Side-chain swaps in a minibinder designed against an ABM domain-containing protein

The target was an ABM domain-containing protein from Actinomycetes.

Target sequence: MTAIRSHHYRVSPEKFDEFSTRRAAVIDAVRAKHPALTATRLARLEDGSYSDVWVWESAEQMGAALADLPNTPEAFAAMSMADGNVALNGTVLQER

Starting binder sequence: SFLEALEALPENYNLEELKEIFRIVESAISFMGIKDEEMLYKIAEILAKIFYGLSKEDQEKLLNSLSEDFRKKFEEYLKKN

Backbone model:
């Protein structure tokens, strides 16, 4: 079953362009080793914070990729620019 | 690796530098979803060594700058070790 990891965080407006570049690098690095990462969606919310949803083929493949993240230096570089990150795992129940 | 990068950190930081390190570590733990108790313990051990390099006044200021959850977990480690 398709799984997600939903992140919520803040990035200062002045740093967003650089953050966006670093986020793209994380996604590329993760996908190279874990092609089960099928999609990402970054949205700015009304309060200026961000919703960042990563979609995986399965919860098992997502878990394996998460366990590998400490070995992915691009992740550290991107997350150094974000504040207040909260993340929750989920299962996709419907798509219409 | 993340742990190797942390282990390589110098042990002498001023308060503002250490606030930034703790913020980055908290952000990384949350993003990566690190729940492994052994890894979290090692991270706390590394942070504690650097933390004790601060004056007692600056230790208090650092703790007050942390998120509530992160502070509670770090203080719990300090009490046990």
């Amino acid at each position: 079953m398709t799984a997600i990891r939903s992140h919520h965080y803040r990035v200062s407006p002045e740093k967003f362009d650089e953050f966006s570049t670093r986020r793209a690098a994380v996604i590329d690095a993760v996908r190279a080793k874990h092609p089960a990462l099928t999609a990402t969606r970054l949205a700015r919310l009304e309060d200026g914070s961000y919703s960042d949803v990563w979609v995986w083929e399965s919860a098992e493949q997502m878990g394996a990729a998460l366990a590998d993240l400490p070995n992915t230096p691009e992740a550290f570089a991107a997350m150094s620019m974000a504040d207040g990150n909260v993340a929750l795992n989920g299962t996709v129940l419907q798509e219409r | 690796s993340f742990l190797e990068a942390l282990e390589a950190l110098p042990e002498n930081y001023n308060l503002e530098e250490l606030k930034e390190i703790f913020r980055i570590v908290e952000s990384a733990i949350s993003f990566m979803g690190i729940k492994d108790e052994e890894m979290l313990y090692k991270i706390a051990e590394i942070l504690a060594k650097i933390f004790y390099g601060l004056s007692k006044e600056d230790q208090e200021k650092l703790l007050n700058s942390l998120s509530e959850d992160f502070r509670k977990k770090f203080e719990e480690y300090l009490k046990k070790n």

All structures and binding effects described here are model predictions, and experiments might show something different.

The first design combined M32→F with Q59→I. M32, in the binder's second helix, rested against the target's L69, P70 and F76, while Q59, in the fourth helix, had no lasting contact with the target. The pair ranked worse than the starting design, which remained the current lead. The variant could not be placed reliably on the target. A rigid ring may fit this nonpolar patch less well than flexible methionine, although the distant swap could also have contributed.

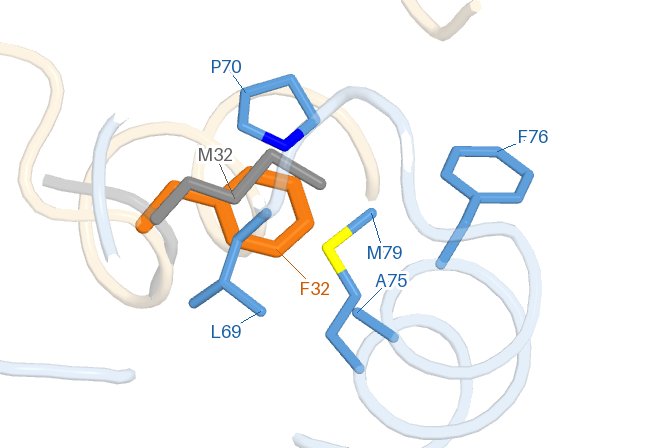
M32→F near target L69, P70 and F76, with the old side chain in gray, the new one in orange and target residues in blue. In every panel, a dashed line is a polar contact in that particular model; only those that persist from model to model count as bonds in the text.

The next design made S27→M and F31→W, both in the second helix. S27 had hydrogen-bonded to the target backbone at M79 and A82. F31 had lain against target H7, W54, L69, A75 and M79, with a backbone hydrogen bond to R5. This was a far better predicted binder and became the current lead. M27 traded the serine's bonds for packing across target Y9, M79, A82, D83 and N85. W31 kept the R5 bond and most of the old contacts, leaving A75 but reaching Y9 and N85, and binder A28 now met target M79. The larger side chains probably filled the space between the target's strands and helices more completely, though their separate shares are unknown.

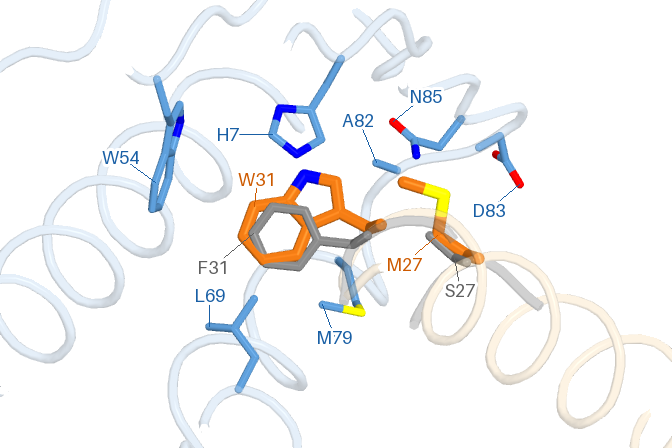
F31→W and S27→M among target H7, W54, L69, M79, D83 and N85.

At the binder's N-terminus, S1→Y was paired with F2→Y. S1 only grazed target P70 and N71, whereas F2, in the first helix, lay against P70 and F76 and shared a backbone-to-backbone hydrogen bond with P70. The swaps were predicted to diminish binding greatly and were dropped. No dependable arrangement of the complex emerged. A hydroxyl at position 2 may be unwelcome on this nonpolar surface, but the added bulk at position 1 is also a candidate.

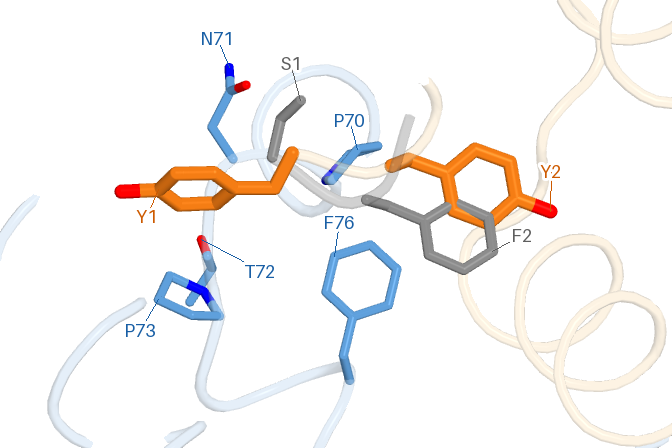
F2→Y and S1→Y beside target P70, N71 and F76.

F2→M was then combined with M39→Q. Both old residues touched target P70, M39 from the third helix, and F2 also touched F76. The design ranked far worse than the current lead. Its position on the target was uncertain, so the effects could not be separated. One possibility is that a polar amide made poor cover for the proline ring.

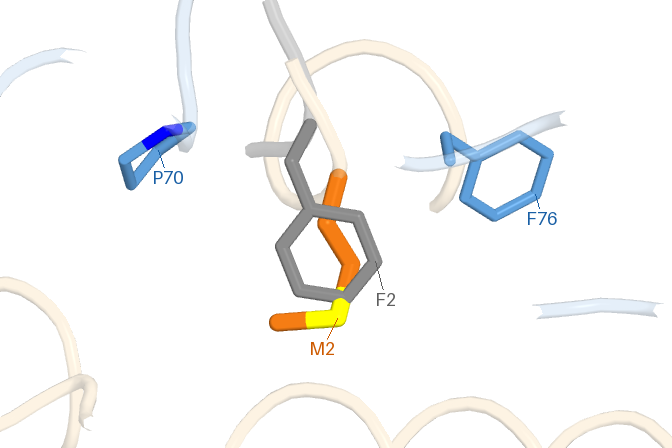
F2→M near target P70 and F76, with the variant overlaid on the earlier design's pose.

Another design joined S1→D to M32→Q. S1 sat at the fringe of the interface, and in the current lead M32 contacted target L69, P70, A75 and M79. The result was a much poorer predicted binder, with no well-defined binding position. Glutamine is about as long as methionine but has a polar tip, which these nonpolar neighbours would probably accommodate badly. The new negative charge at position 1 may also have mattered.

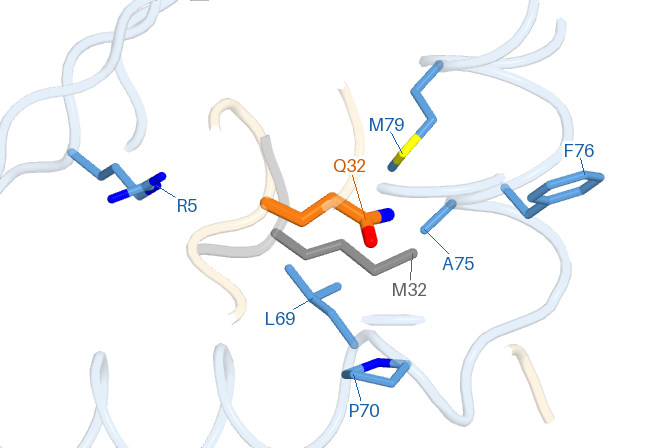
M32→Q near target L69, P70, A75 and M79, superimposed on the earlier design's pose.

R23→F and I24→A changed adjacent residues of the second helix. R23 lay against target D83, formed a salt bridge with it and hydrogen-bonded to the backbone of S80 and A82, while I24 touched target F76 and S80. A large loss of binding was predicted, and the current lead stood. The model found no convincing fit. Phenylalanine can supply neither the charge nor the side-chain hydrogen bonds of arginine, and alanine offers little surface, so both swaps plausibly cost something.

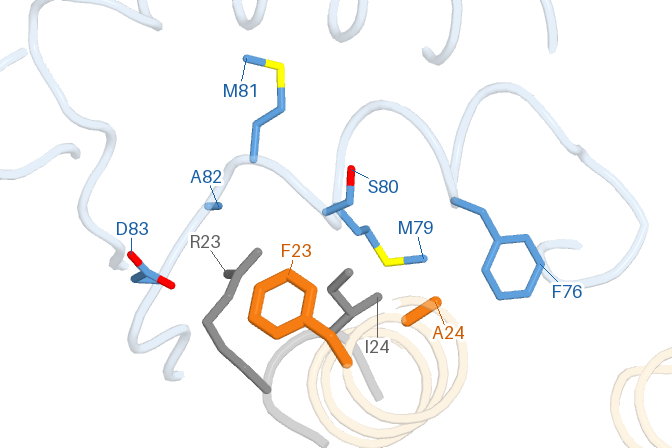
R23→F and I24→A facing target F76, S80, A82 and D83.

S1→L and M32→Y followed, replacing the serine that brushed target P70 and N71 and the methionine that sat against L69, P70, A75 and M79. This design ranked far below the current lead. It yielded no trustworthy contacts, but its resemblance to the earlier F32 design suggested that an aromatic ring suits position 32 poorly. Neither design tested that idea alone.

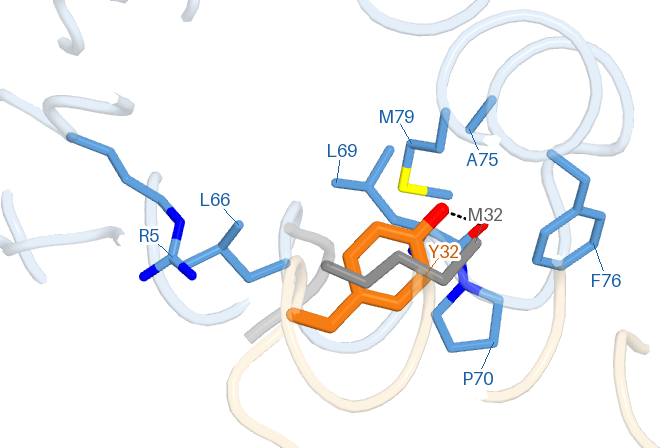
M32→Y beside target L69, P70, A75 and M79.

R23→K was next tried with S30→L. R23 engaged target S80, A82 and D83. S30, later in the same helix, hydrogen-bonded to target N85, including its backbone, and through its own backbone to R5. Together the swaps were predicted to diminish binding sharply, and neither was kept. How the variant would sit was unresolved. Lysine retains the charge but lacks arginine's broad array of hydrogen-bond donors, and leucine has no hydroxyl, so two polar attachments may have weakened at once.

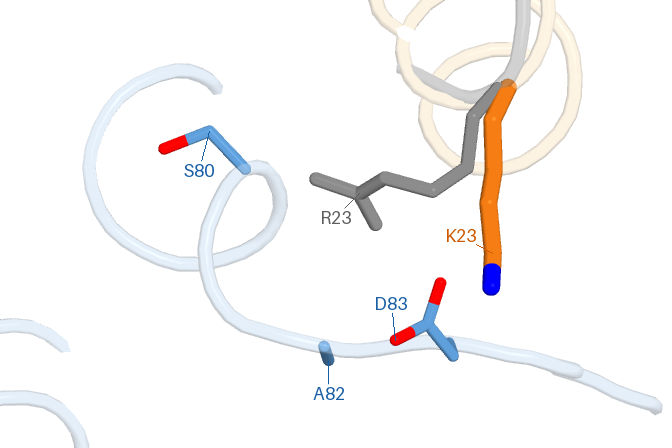
R23→K near target S80, A82 and D83, with the variant placed on the earlier design's pose.

The following design carried F2→I and G33→Q. F2 covered target P70 and F76, and G33, in the loop after the second helix, made only glancing contact with target R5. It was a poorer predicted binder than the current lead. Q33 gained hydrogen bonds to target R5 and N89 and packed against R5 and L66. However, I2 kept only F76, losing both the packing and the backbone bond at P70, and binder W31 lost target Y9. The new polar contacts apparently did not make up for these losses.

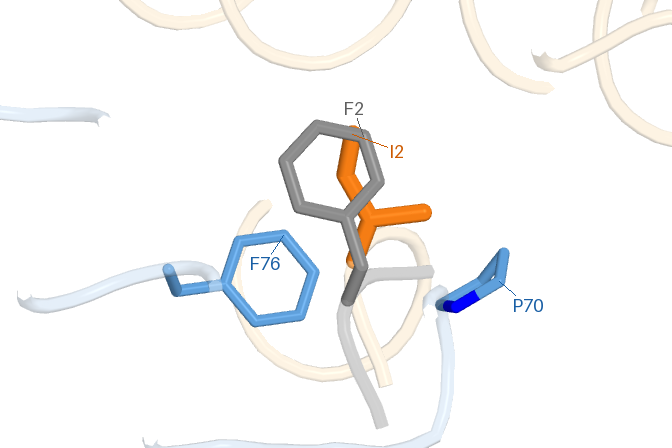
F2→I next to target P70 and F76.

F2→W and S30→N altered the residue on target P70 and F76 together with the serine bonded to target N85 and R5. They ranked far worse and were set aside. W2 still touched P70 and F76, but without the backbone bond. N30 kept the backbone bond to R5 and lost those to N85, while binder W31 no longer met target W54. Asparagine is polar too, so the loss hinted that serine's small size and geometry mattered, although W2 may share responsibility.

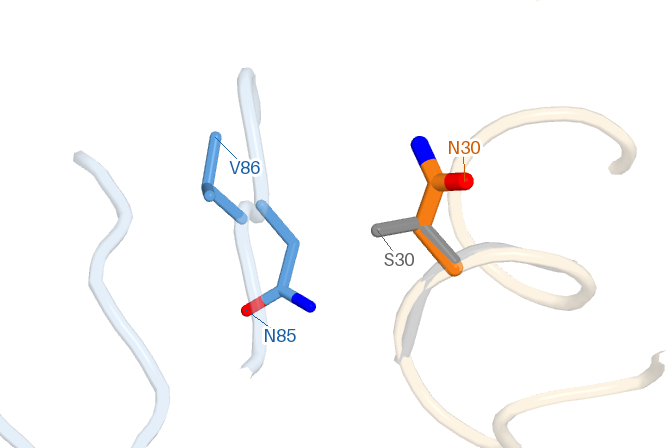
S30→N beside target N85 and V86.

M27→N and W31→F revisited the centre of the interface, where M27 spanned target Y9, M79, A82, D83 and N85, and W31 lay against H7, Y9, W54, L69, M79 and N85. The design ranked worse, leaving the current lead in place. N27 hydrogen-bonded to the target backbone at A82, G84 and N85 but packed only against D83. F31 touched H7, W54, A75 and M79 and lacked the backbone bond to R5, and neither residue reached Y9. Broad packing seemed to be worth more here than additional hydrogen bonds.

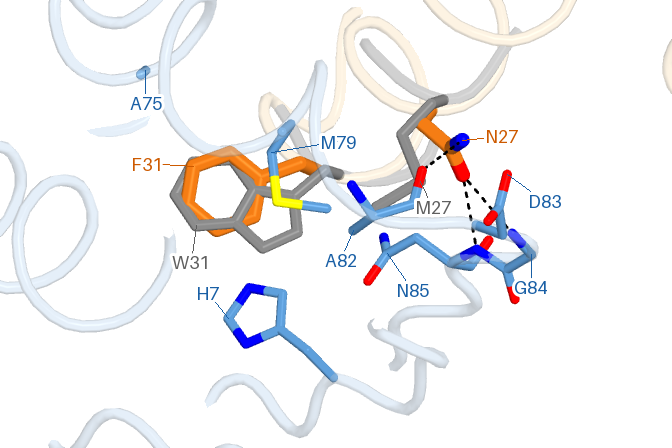
W31→F and M27→N near target H7, M79, A82, G84 and N85.

M27→R was paired with A28→E, changing two neighbours that both touched target M79, with M27 also extending to Y9 and the A82–N85 loop. This made a far poorer predicted binder, which settled into no reliable position. Although target D83 was nearby to attract an arginine, burying charged groups beside M79 would probably be costly.

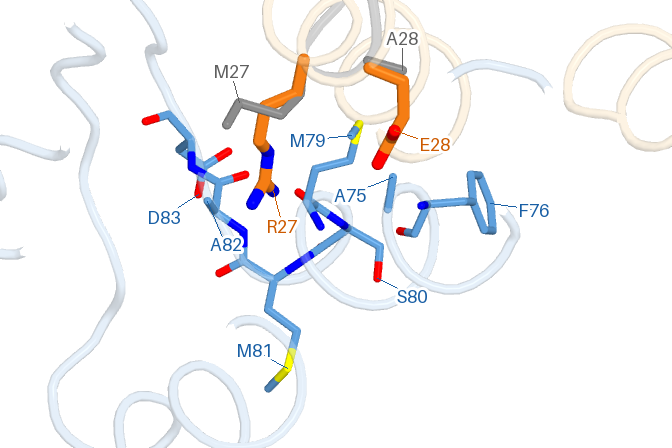
M27→R and A28→E near target F76, M79 and D83, overlaid on the earlier design's pose.

In the first helix, F2→M was combined with A5→I. F2 contacted target P70 and F76, whereas binder A5 had no consistent partner on the target. The swaps were predicted to boost binding, and this design became the current lead. M2 preserved both contacts and the backbone bond to P70. I5 reached F76, and binder A28 shifted its contact from M79 to F76. Fuller nonpolar cover of that ring was the likely benefit. Methionine was thus acceptable at position 2 alongside I5, which cast suspicion on M39→Q in the earlier pairing without proving the case.

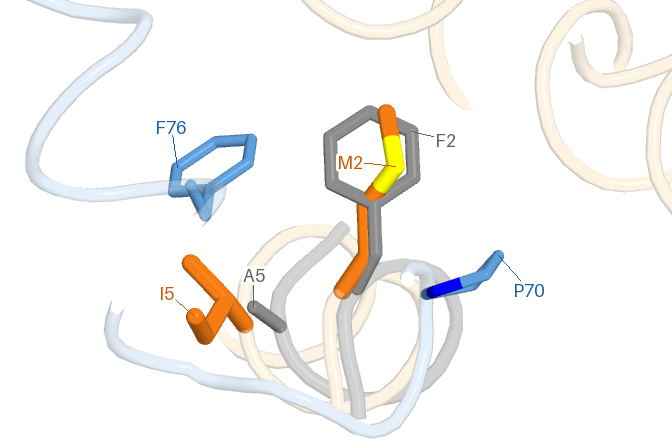
F2→M and A5→I beside target P70 and F76.

I24→P and M27→Y were then made in the second helix, where I24 touched target F76 and S80, and M27 lay between Y9, M79 and the A82–N85 loop. The variant ranked far worse than the current lead and could not be positioned with any certainty. Proline tends to disrupt a helix, and tyrosine may have been too wide and rigid for the methionine's space. Either could explain the result.

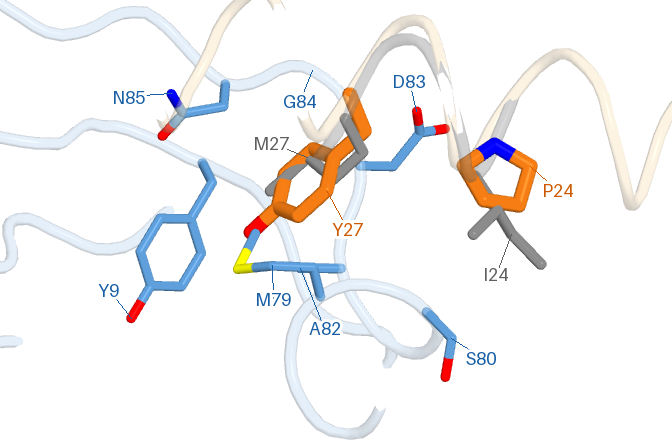
M27→Y and I24→P near target Y9, M79, S80 and N85, superimposed on the earlier design's pose.

L18→A accompanied I24→H in the same helix. L18 had no regular contact with the target, and I24 leaned on target F76 and S80. This design was a better predicted binder and took over as the current lead. H24 kept those contacts, added M79 and hydrogen-bonded to the backbone of F76 and S80, while binder L6 also came to touch F76. Histidine's flat, polar ring probably suited a site offering both nonpolar surface and accessible backbone. A18 stayed off the interface, though an indirect contribution could not be excluded.

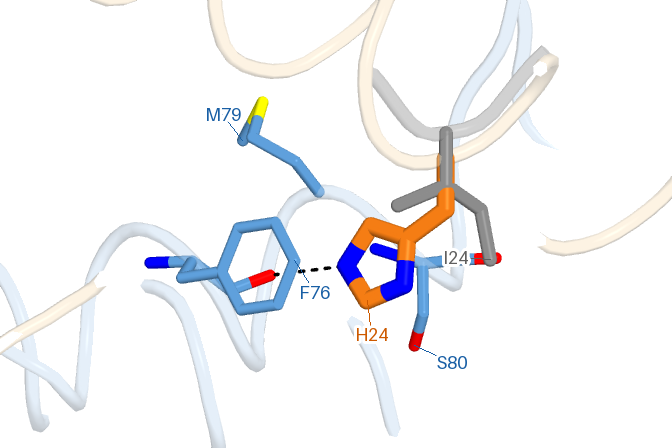
I24→H against target F76, M79 and S80.

R23→K was next combined with M27→N. R23 had bonded to target S80, A82 and D83, and M27 had packed from Y9 and M79 across to N85. Binding was predicted to diminish greatly, so both swaps were discarded. K23 still touched D83, but the salt bridge and hydrogen bonds were gone. N27 bonded to the backbone of M79, G84 and N85 and touched D83 and N85, without reaching Y9. Binder H24 also lost its hold on F76 and its packing on M79, suggesting that these neighbouring positions supported one another.

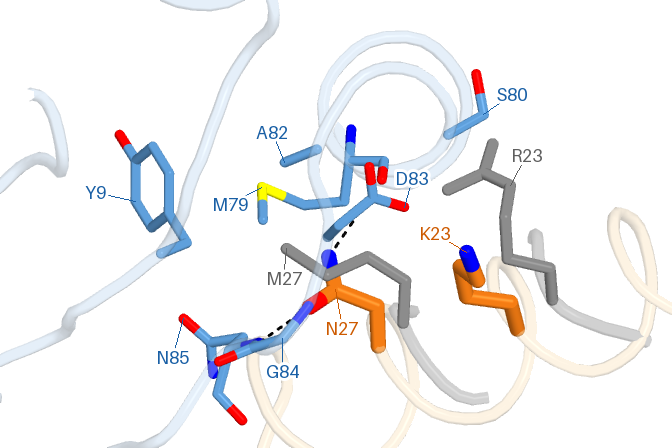
M27→N and R23→K near target Y9, M79, S80, D83 and N85.

E20→Y and M32→S changed the two ends of the second helix's binding face. E20 scarcely reached target S80, while M32 now rested on target L69, P70, A75 and F76. The design was a much poorer predicted binder than the current lead, and the model gave no credible placement for it. A short, polar serine would probably leave the nonpolar patch uncovered, though the effect of Y20 remained unknown.

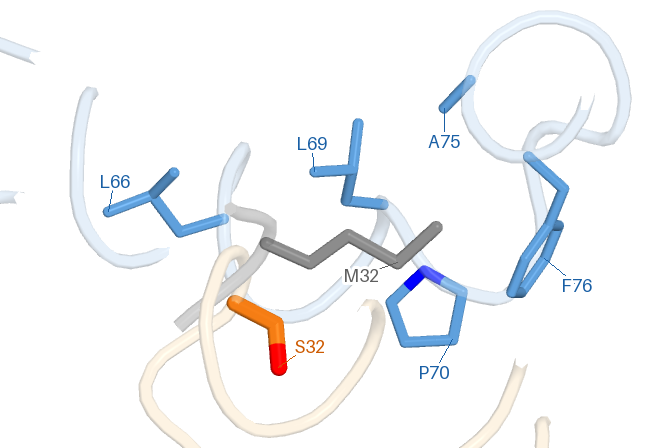
M32→S near target L69, P70, A75 and F76.

The best design overall was therefore the one that introduced L18→A and I24→H, carrying forward S27→M, F31→W, F2→M and A5→I. It ranked far better than the starting design, and its interface was predicted with confidence.

Final binder sequence: SMLEILEALPENYNLEEAKEIFRHVEMAISWMGIKDEEMLYKIAEILAKIFYGLSKEDQEKLLNSLSEDFRKKFEEYLKKN

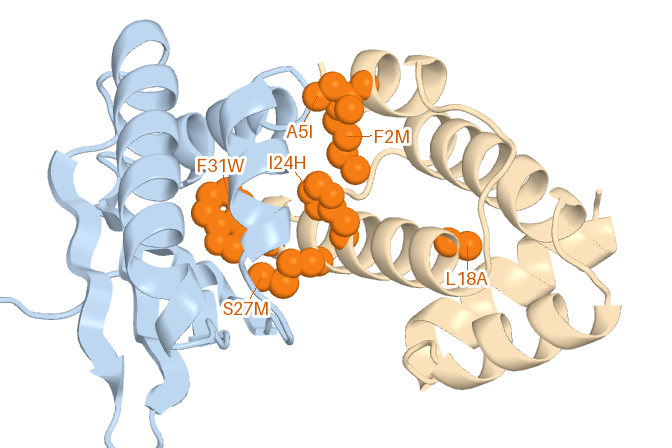
The whole final complex, with the target in pale blue, the binder in pale orange and the side chains that differ from the start as orange spheres.

Against this target, the predictions favored a well-filled nonpolar centre bordered by precise polar contacts. The binder's second helix carried most of the interface, with a large aromatic W31 against target H7, Y9, W54, L69 and M79, and a long, flexible M27 beside it. R23 supplied the salt bridge to target D83 and bonds to the neighbouring backbone, H24 combined packing with hydrogen bonds at F76 and S80, and the small S30 bonded to N85. Target P70 and F76 were best served by nonpolar cover from binder M2, I5, L6, A28, M32, I34 and M39, with the backbone bond between position 2 and P70 intact.

The predictions disfavored aromatic or polar replacements for M32, charge at positions 27 and 28, proline at 24, and the tested replacements for R23 and S30. Extra hydrogen bonds did not rescue designs that gave up packing. Because every swap was made with a partner, these preferences are inferences from pairs, and they are firmest where the same pattern recurred, as at positions 23, 27 and 32.